The target is the HTH-type transcriptional regulator SarZ.

Target sequence: MDPKINEINGYLVSIFNDVLMIEERTLQTSQFKDVSIKEMHTIDAIGMYQEHTTSEVAKKLGITVGTLTVSVNNLVRKGYVNRVRSEKDRRVVKLALTKKGRLLYRLHDKFHRDMVRETLTEMSEEEAEVLMKGLLNLHSFLERTKEQLPE

Starting binder sequence: GKEEDIDALDAILAKLQKLKSEFDNSRVAKSHPFHGIEIRYNIQLAELIIWDLEDENDDFGETEEQVARLVSDLLAFLEAHFEKYKAQFKRMLQ

Folding the sequences together gives this model.
């Protein structure tokens, strides 16, 4: 019991750290080296063809509007994000990705999907379903915990 | 033009794919996993922009000149990085 929990915990900690490190290094060696990992996560939160207010994106990321505004300003300056007025209410400003931002979003998405594909390559369908159940349990716990985080 | 850009992207994509295959089958692939990741990232970049150019969908909300500049910059980047990865792979085999 304890050795299995210790082993799973070791992998969990390593995976969190390693995914971020590899993502950051991949960006740094790419055409998109002017984008920090934090800014990449902002691009992810804005999404491909959706238009969200700054407030909506901040909520999705679990950060303040003020903190997000710094990231958005940099991404607008660098040509990854546009501010656009809502068609429903011209006073409302929403965030959208530029073509460059969408290209980066798609590239980053393929990178993550390939990592999942590599994980599943040596697994049976039954093993993959067990993995998915374990991930769903963790996801559910994290979602409940995020709802209780202080602002 | 667009056709010339697609042809150039196809050419560099073929080079990157061949390099990736040679690297993956080499004795150094397991000891240098990030090298493989970098090459794959550039393959995917080339594939995505080819797809956008061939599809002619409204993903290109920018002007033709803006798109041409983006593609030109990406081609220059891919060519330079192909040569870099090839040289690095050669050194790893020594």
């Amino acid at each position: 019991m304890d050795p299995k929990i210790n082993e799973i915990n070791g992998y969990l900690v390593s995976i969190f750290n390693d995914v971020l490190m590899i993502e950051e290094r991949t960006l740094q060696t790419s055409q998109f080296k002017d984008v920090s990992i934090k800014e990449m996560h902002t691009i992810d939160a804005i999404g491909m063809y959706q238009e969200h207010t700054t407030s909506e994106v901040a909520k999705k990321l679990g950060i303040t509007v003020g903190t997000l505004t710094v990231s958005v300003n940099n991404l607008v300056r660098k040509g990854y994000v546009n501010r656009v007025r809502s068609e429903k209410d011209r006073r409302v400003v929403k965030l959208a990705l530029t073509k460059k931002g969408r290209l980066l979003y798609r590239l980053h998405d393929k990178f993550h999907r390939d990592m999942v594909r590599e994980t599943l390559t040596e697994m049976s369908e039954e093993e993959a379903e067990v993995l998915m159940k374990g991930l769903l349990n963790l996801h559910s716990f994290l979602e409940r915990t995020k709802e209780q985080l202080p602002e | 033009g667009k056709e010339e850009d697609i042809d150039a992207l196809d050419a560099i994509l073929a080079k990157l794919q061949k390099l990736k295959s040679e690297f993956d089958n080499s004795r150094v692939a397991k000891s240098h996993p990030f090298h493989g990741i970098e090459i794959r990232y550039n393959i995917q970049l080339a594939e995505l922009i080819i797809w956008d150019l061939e599809d002619e969908n409204d993903d290109f909300g920018e002007t033709e000149e803006q798109v041409a500049r983006l593609v030109s910059d990406l081609l220059a980047f891919l060519e330079a990085h192909f040569e870099k990865y090839k040289a690095q792979f050669k050194r790893m085999l020594q």

Every structure here, and every gain, loss or lack of change in binding, is a computed estimate and not a measurement.

What happens with E to Y at binder position 62, a loop glutamate that rests against the target's K99 and hydrogen-bonds to its backbone? Predicted affinity falls sharply, and the start remains the running best. No reliable bound arrangement emerges; perhaps the bulky ring cannot reproduce that backbone bond.

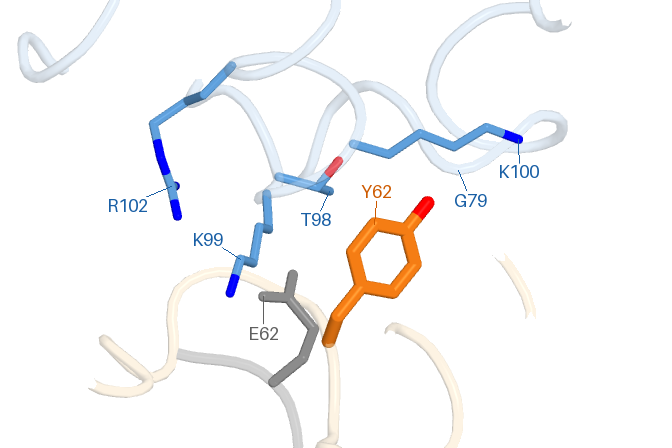
E to Y at position 62, with the old side chain gray, the new one orange, and target residues including T98, K99 and K100 blue. Throughout, dashed lines are the polar contacts of just the one model drawn; the text goes by what most predictions agree on, which may be fewer bonds.

What if E to Y at position 62 comes with F to Q at position 77, where the ring touches target S30 and Q31? The pair comes out far behind in the prediction, again with an uncertain placement. Since tyrosine alone does as much, we learn little about position 77.

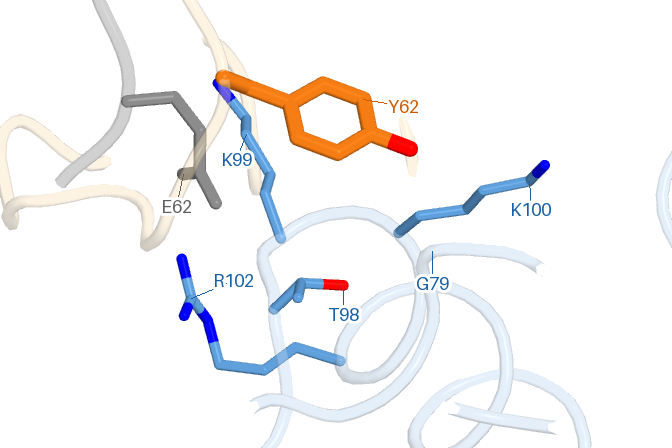
E to Y at position 62, near target T98, K99 and R102.

How about L to V at position 48, shortening a helix 2 side chain that meets target L103, R106, L107 and K110? Predicted binding is about unchanged, and the edit is not kept. Valine holds all but L107, and new contacts elsewhere, including a salt bridge from binder E47 to target K110, may compensate.

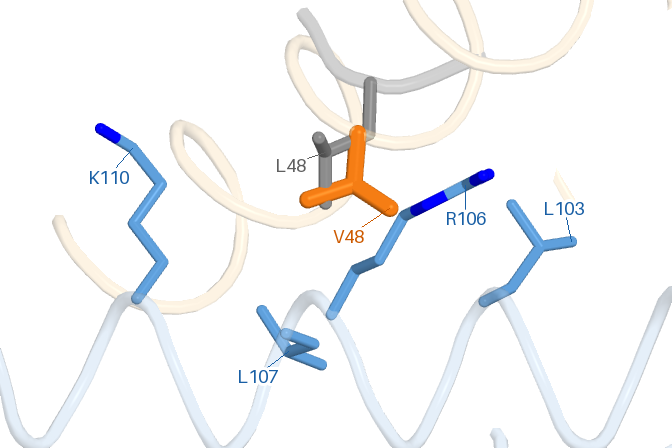
L to V at position 48, among target L103, R106, L107 and K110.

What does L to I at position 45 do, where leucine nestles against target F32, L103 and L107? This variant is predicted to bind more weakly. Isoleucine reaches only L107, suggesting that branching closer to the backbone fits this hydrophobic patch less well, even at equal size.

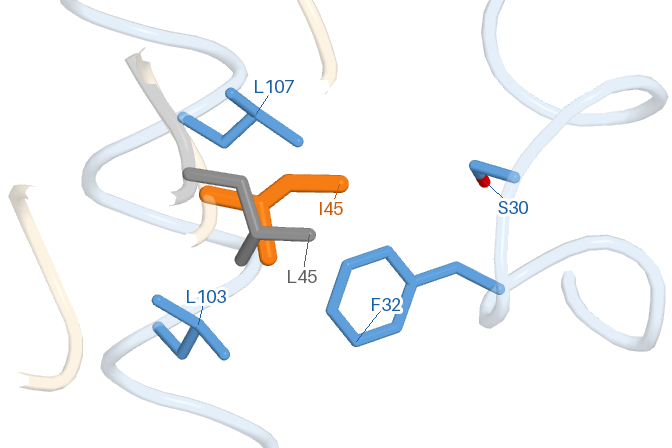
L to I at position 45, beside target F32, L103 and L107.

Binder Y41 lies against target T26, S30 and L107, so what follows from Y to F at position 41? The edit is predicted to impair binding severely, leaving no trustworthy model of the complex. Only a hydroxyl is removed, which hints at a polar role, though the tyrosine shows no hydrogen bond to the target that would explain it.

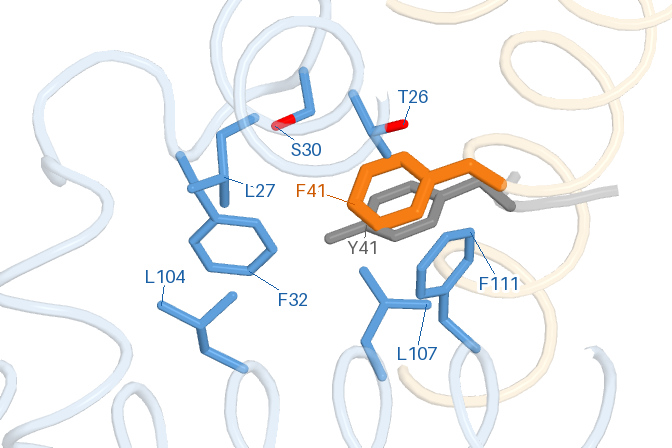
Y to F at position 41, with target T26, S30, L107 and F111.

And D to Q at position 52, where aspartate forms a salt bridge with target R106? Predicted affinity falls. The binder's placement is uncertain, but a neutral amide is probably a poorer partner for arginine than a carboxylate is.

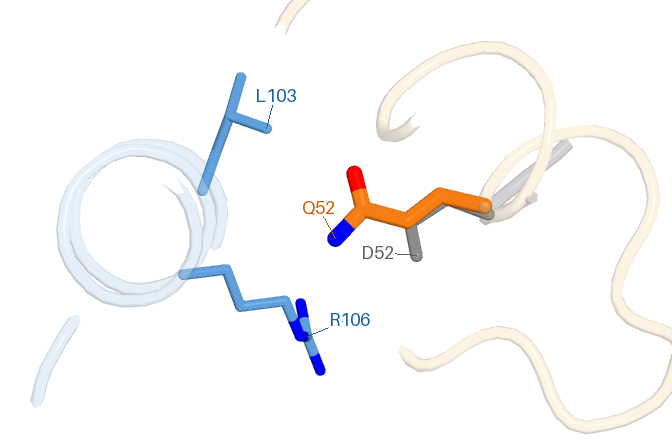
D to Q at position 52, near target L103 and R106.

What comes of F to T at position 60, a loop residue with no lasting target contact? Predicted affinity rises greatly, and this variant becomes the running best. Threonine touches target T98 and R102 and hydrogen-bonds to the K99 backbone, while binder D58 gains a backbone hydrogen bond to K99 and a salt bridge with R102. A small polar residue seems to let the whole loop settle onto the target.

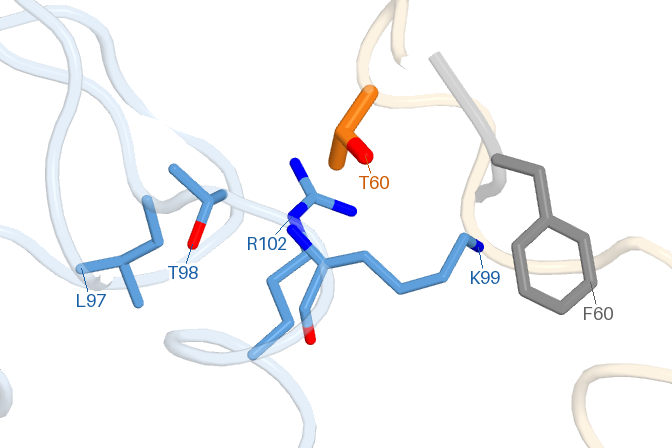
F to T at position 60, with the old binder overlaid on the new pose, near target T98, K99 and R102.

With T60 carried forward, what about Q to N at position 44, where glutamine leans on target K110 and hydrogen-bonds to D114? The variant is predicted to bind far more weakly and cannot be placed reliably. Asparagine keeps the amide but is one carbon shorter, so it may fail to reach D114.

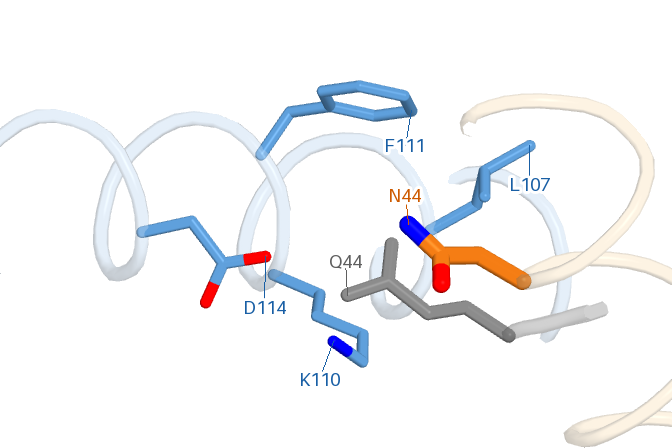
Q to N at position 44, beside target K110 and D114.

How does L to G at position 78 fare, given that this leucine only grazes target Q31? It comes out far behind in the prediction. Glycine makes no persistent contact, but the small interface changes hardly explain the drop. More likely, its flexibility and missing side chain destabilize the binder's helix 3.

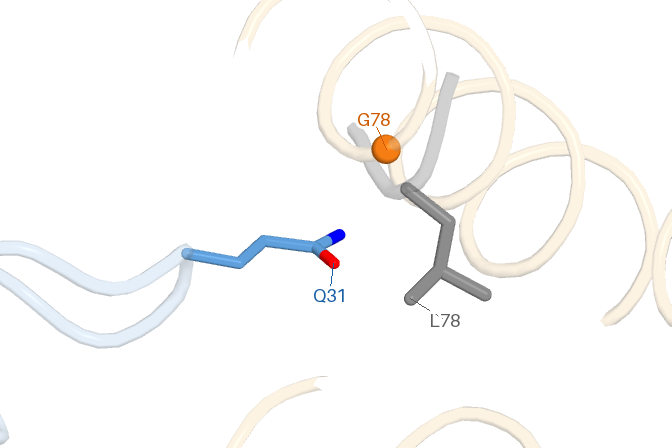
L to G at position 78, near target Q31.

What should we expect from D to N at position 58, whose aspartate forms salt bridges with target R102 and R106 and a backbone hydrogen bond with K99? Predicted affinity falls steeply. Asparagine merely brushes K99, and both bridges vanish. The two side chains have nearly the same shape, so charge probably anchors this loop.

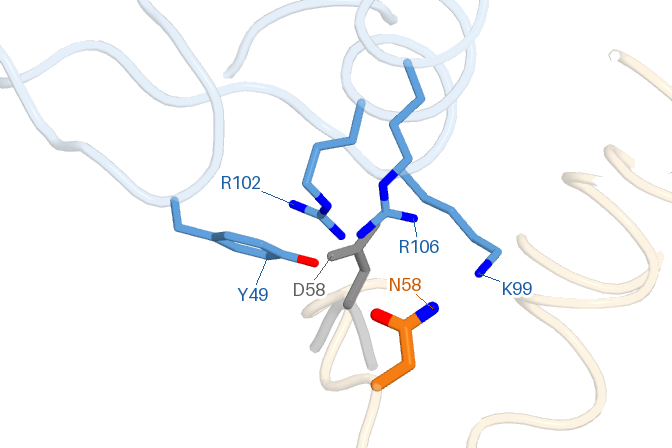
D to N at position 58, with target K99, R102 and R106.

In the running best, binder D52 pairs with target K99, while binder T60 touches target T98 and R102 and bonds to the K99 backbone. What if we combine D to Y at position 52 with T to I at position 60? Together they are predicted to impair binding greatly, and no convincing complex forms. Losing the charge, the hydroxyl or both could be responsible.

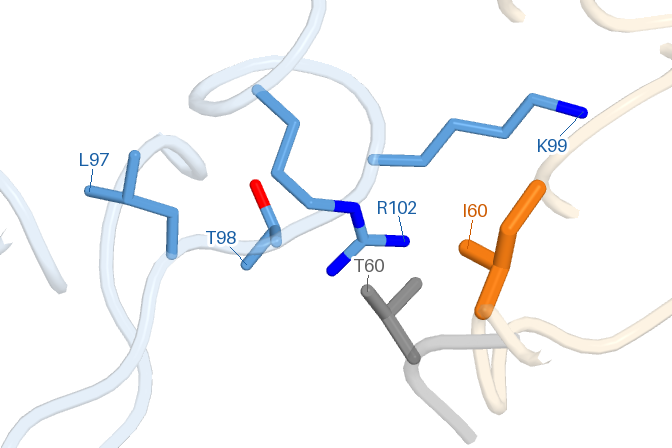
T to I at position 60, beside target T98, K99 and R102.

Binder L45 now meets target Q31, F32 and L107, and binder L70 meets target K99 and K100. Where do L to F at position 45 and L to V at position 70 lead? The variant lands far behind in the prediction, its position unresolved. The ring may crowd its site or valine may fall short, but the effects cannot be separated.

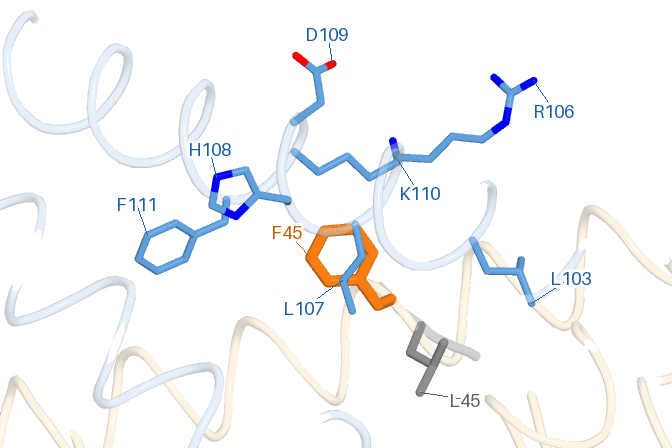
L to F at position 45, with the variant overlaid on the earlier pose, near target L103, L107 and F111.

What of Q to D at position 44, replacing the glutamine that contacts target K110 and D114? Much weaker binding is predicted, with no dependable structure. Aspartate is short like asparagine, has no amide to donate a hydrogen bond, and may also repel D114.

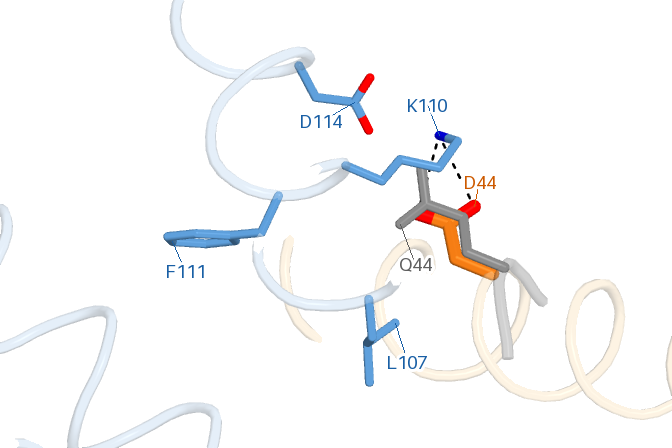
Q to D at position 44, near target K110 and D114.

How does the binder respond to I to D at position 37, where isoleucine sits against target F111? Predicted affinity falls a long way. The bound geometry is unclear, but a carboxylate beside that ring would probably give up water without gaining a partner.

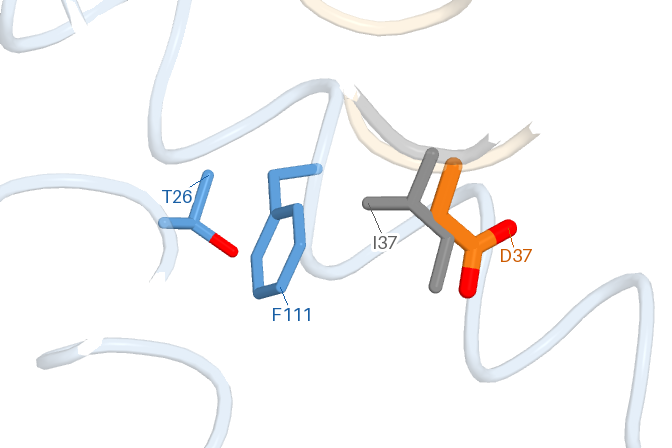
I to D at position 37, with the variant overlaid on the earlier pose, beside target T26 and F111.

Binder Q44 contacts target K110 and D114, while binder H81 skims target T29, S30 and Q31. What results from Q to L at position 44 plus H to N at position 81? The pair is predicted to bind much more weakly. Leucine touches target L107 and K110 but loses the D114 hydrogen bond, and asparagine just reaches T29. That lost bond would fit the other results at position 44, though the second edit may contribute.

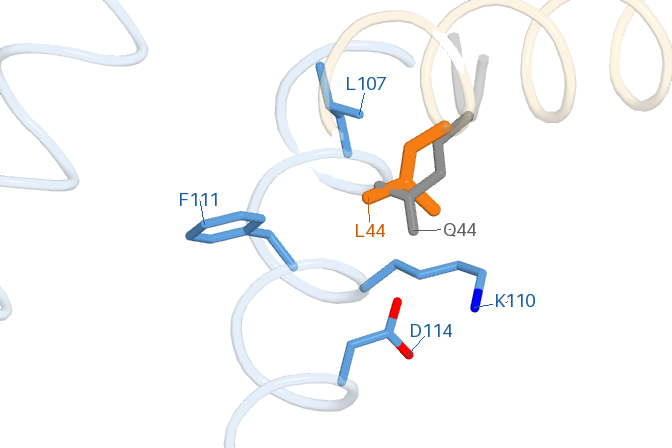
Q to L at position 44, among target L107, K110 and D114.

What happens with D to S at position 10, which has no regular target contact, and W to E at position 51, whose ring lies on target R106? The edits are predicted to improve binding, and both enter the running best. Serine stays out of contact, while glutamate forms a salt bridge with R106. That bridge is a plausible cause, although neither edit is tested alone.

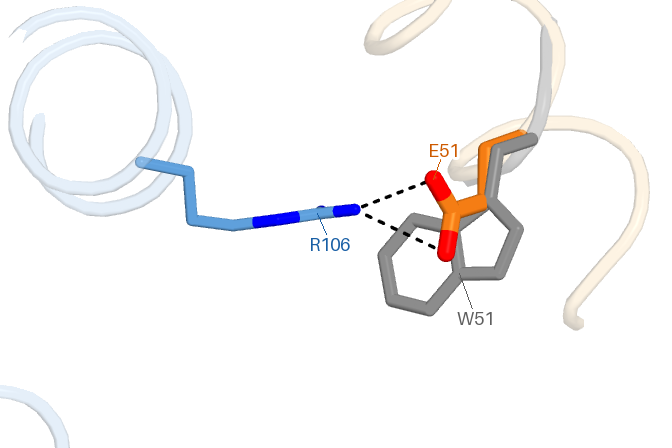
W to E at position 51, beside target R106.

And what about F to S at position 77, where the ring now rests on target Q31? This variant comes out ahead in the prediction and becomes the running best. Serine still touches Q31, binder D52 switches its salt bridge from target K99 to R106, and binder D58 gains contact with target R102. A small polar group may suit the glutamine better, though the local contacts do not settle the reason.

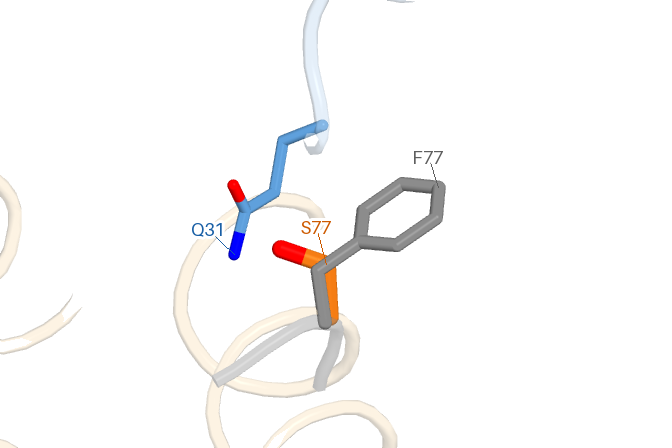
F to S at position 77, next to target Q31.

The overall best carries S10, E51, T60 and S77, and is predicted to bind far more tightly than the start, with a confidently modelled interface.

Its sequence: GKEEDIDALSAILAKLQKLKSEFDNSRVAKSHPFHGIEIRYNIQLAELIIEDLEDENDDTGETEEQVARLVSDLLASLEAHFEKYKAQFKRMLQ

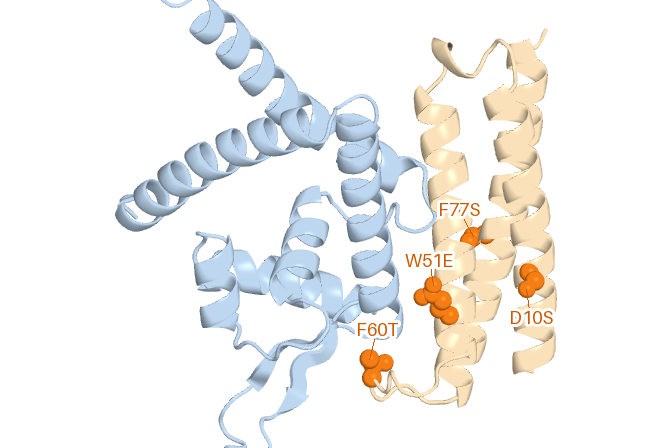
The whole final complex, with the target pale blue, the binder pale orange, and side chains that differ from the start as orange spheres.

So what does SarZ want from a binder? Along helix 2, the predictions favor hydrophobic I37 against target F111, tyrosine at 41 against target T26 and L107, leucine at 45 against target F32 and L107, and glutamine at 44 to reach target D114. Position 48 accepts leucine or valine. They also favor acidic side chains at binder positions 51, 52 and 58 facing target R102 and R106, binder T60 and E62 bonding to the target's K99 backbone, and a small polar residue at 77.

They disfavor neutralizing the aspartates at 52 and 58, putting aromatic rings at loop positions 60 and 62, shortening the side chain at 44, removing the hydroxyl at 41, placing an acid at 37, and introducing glycine into the helix at 78.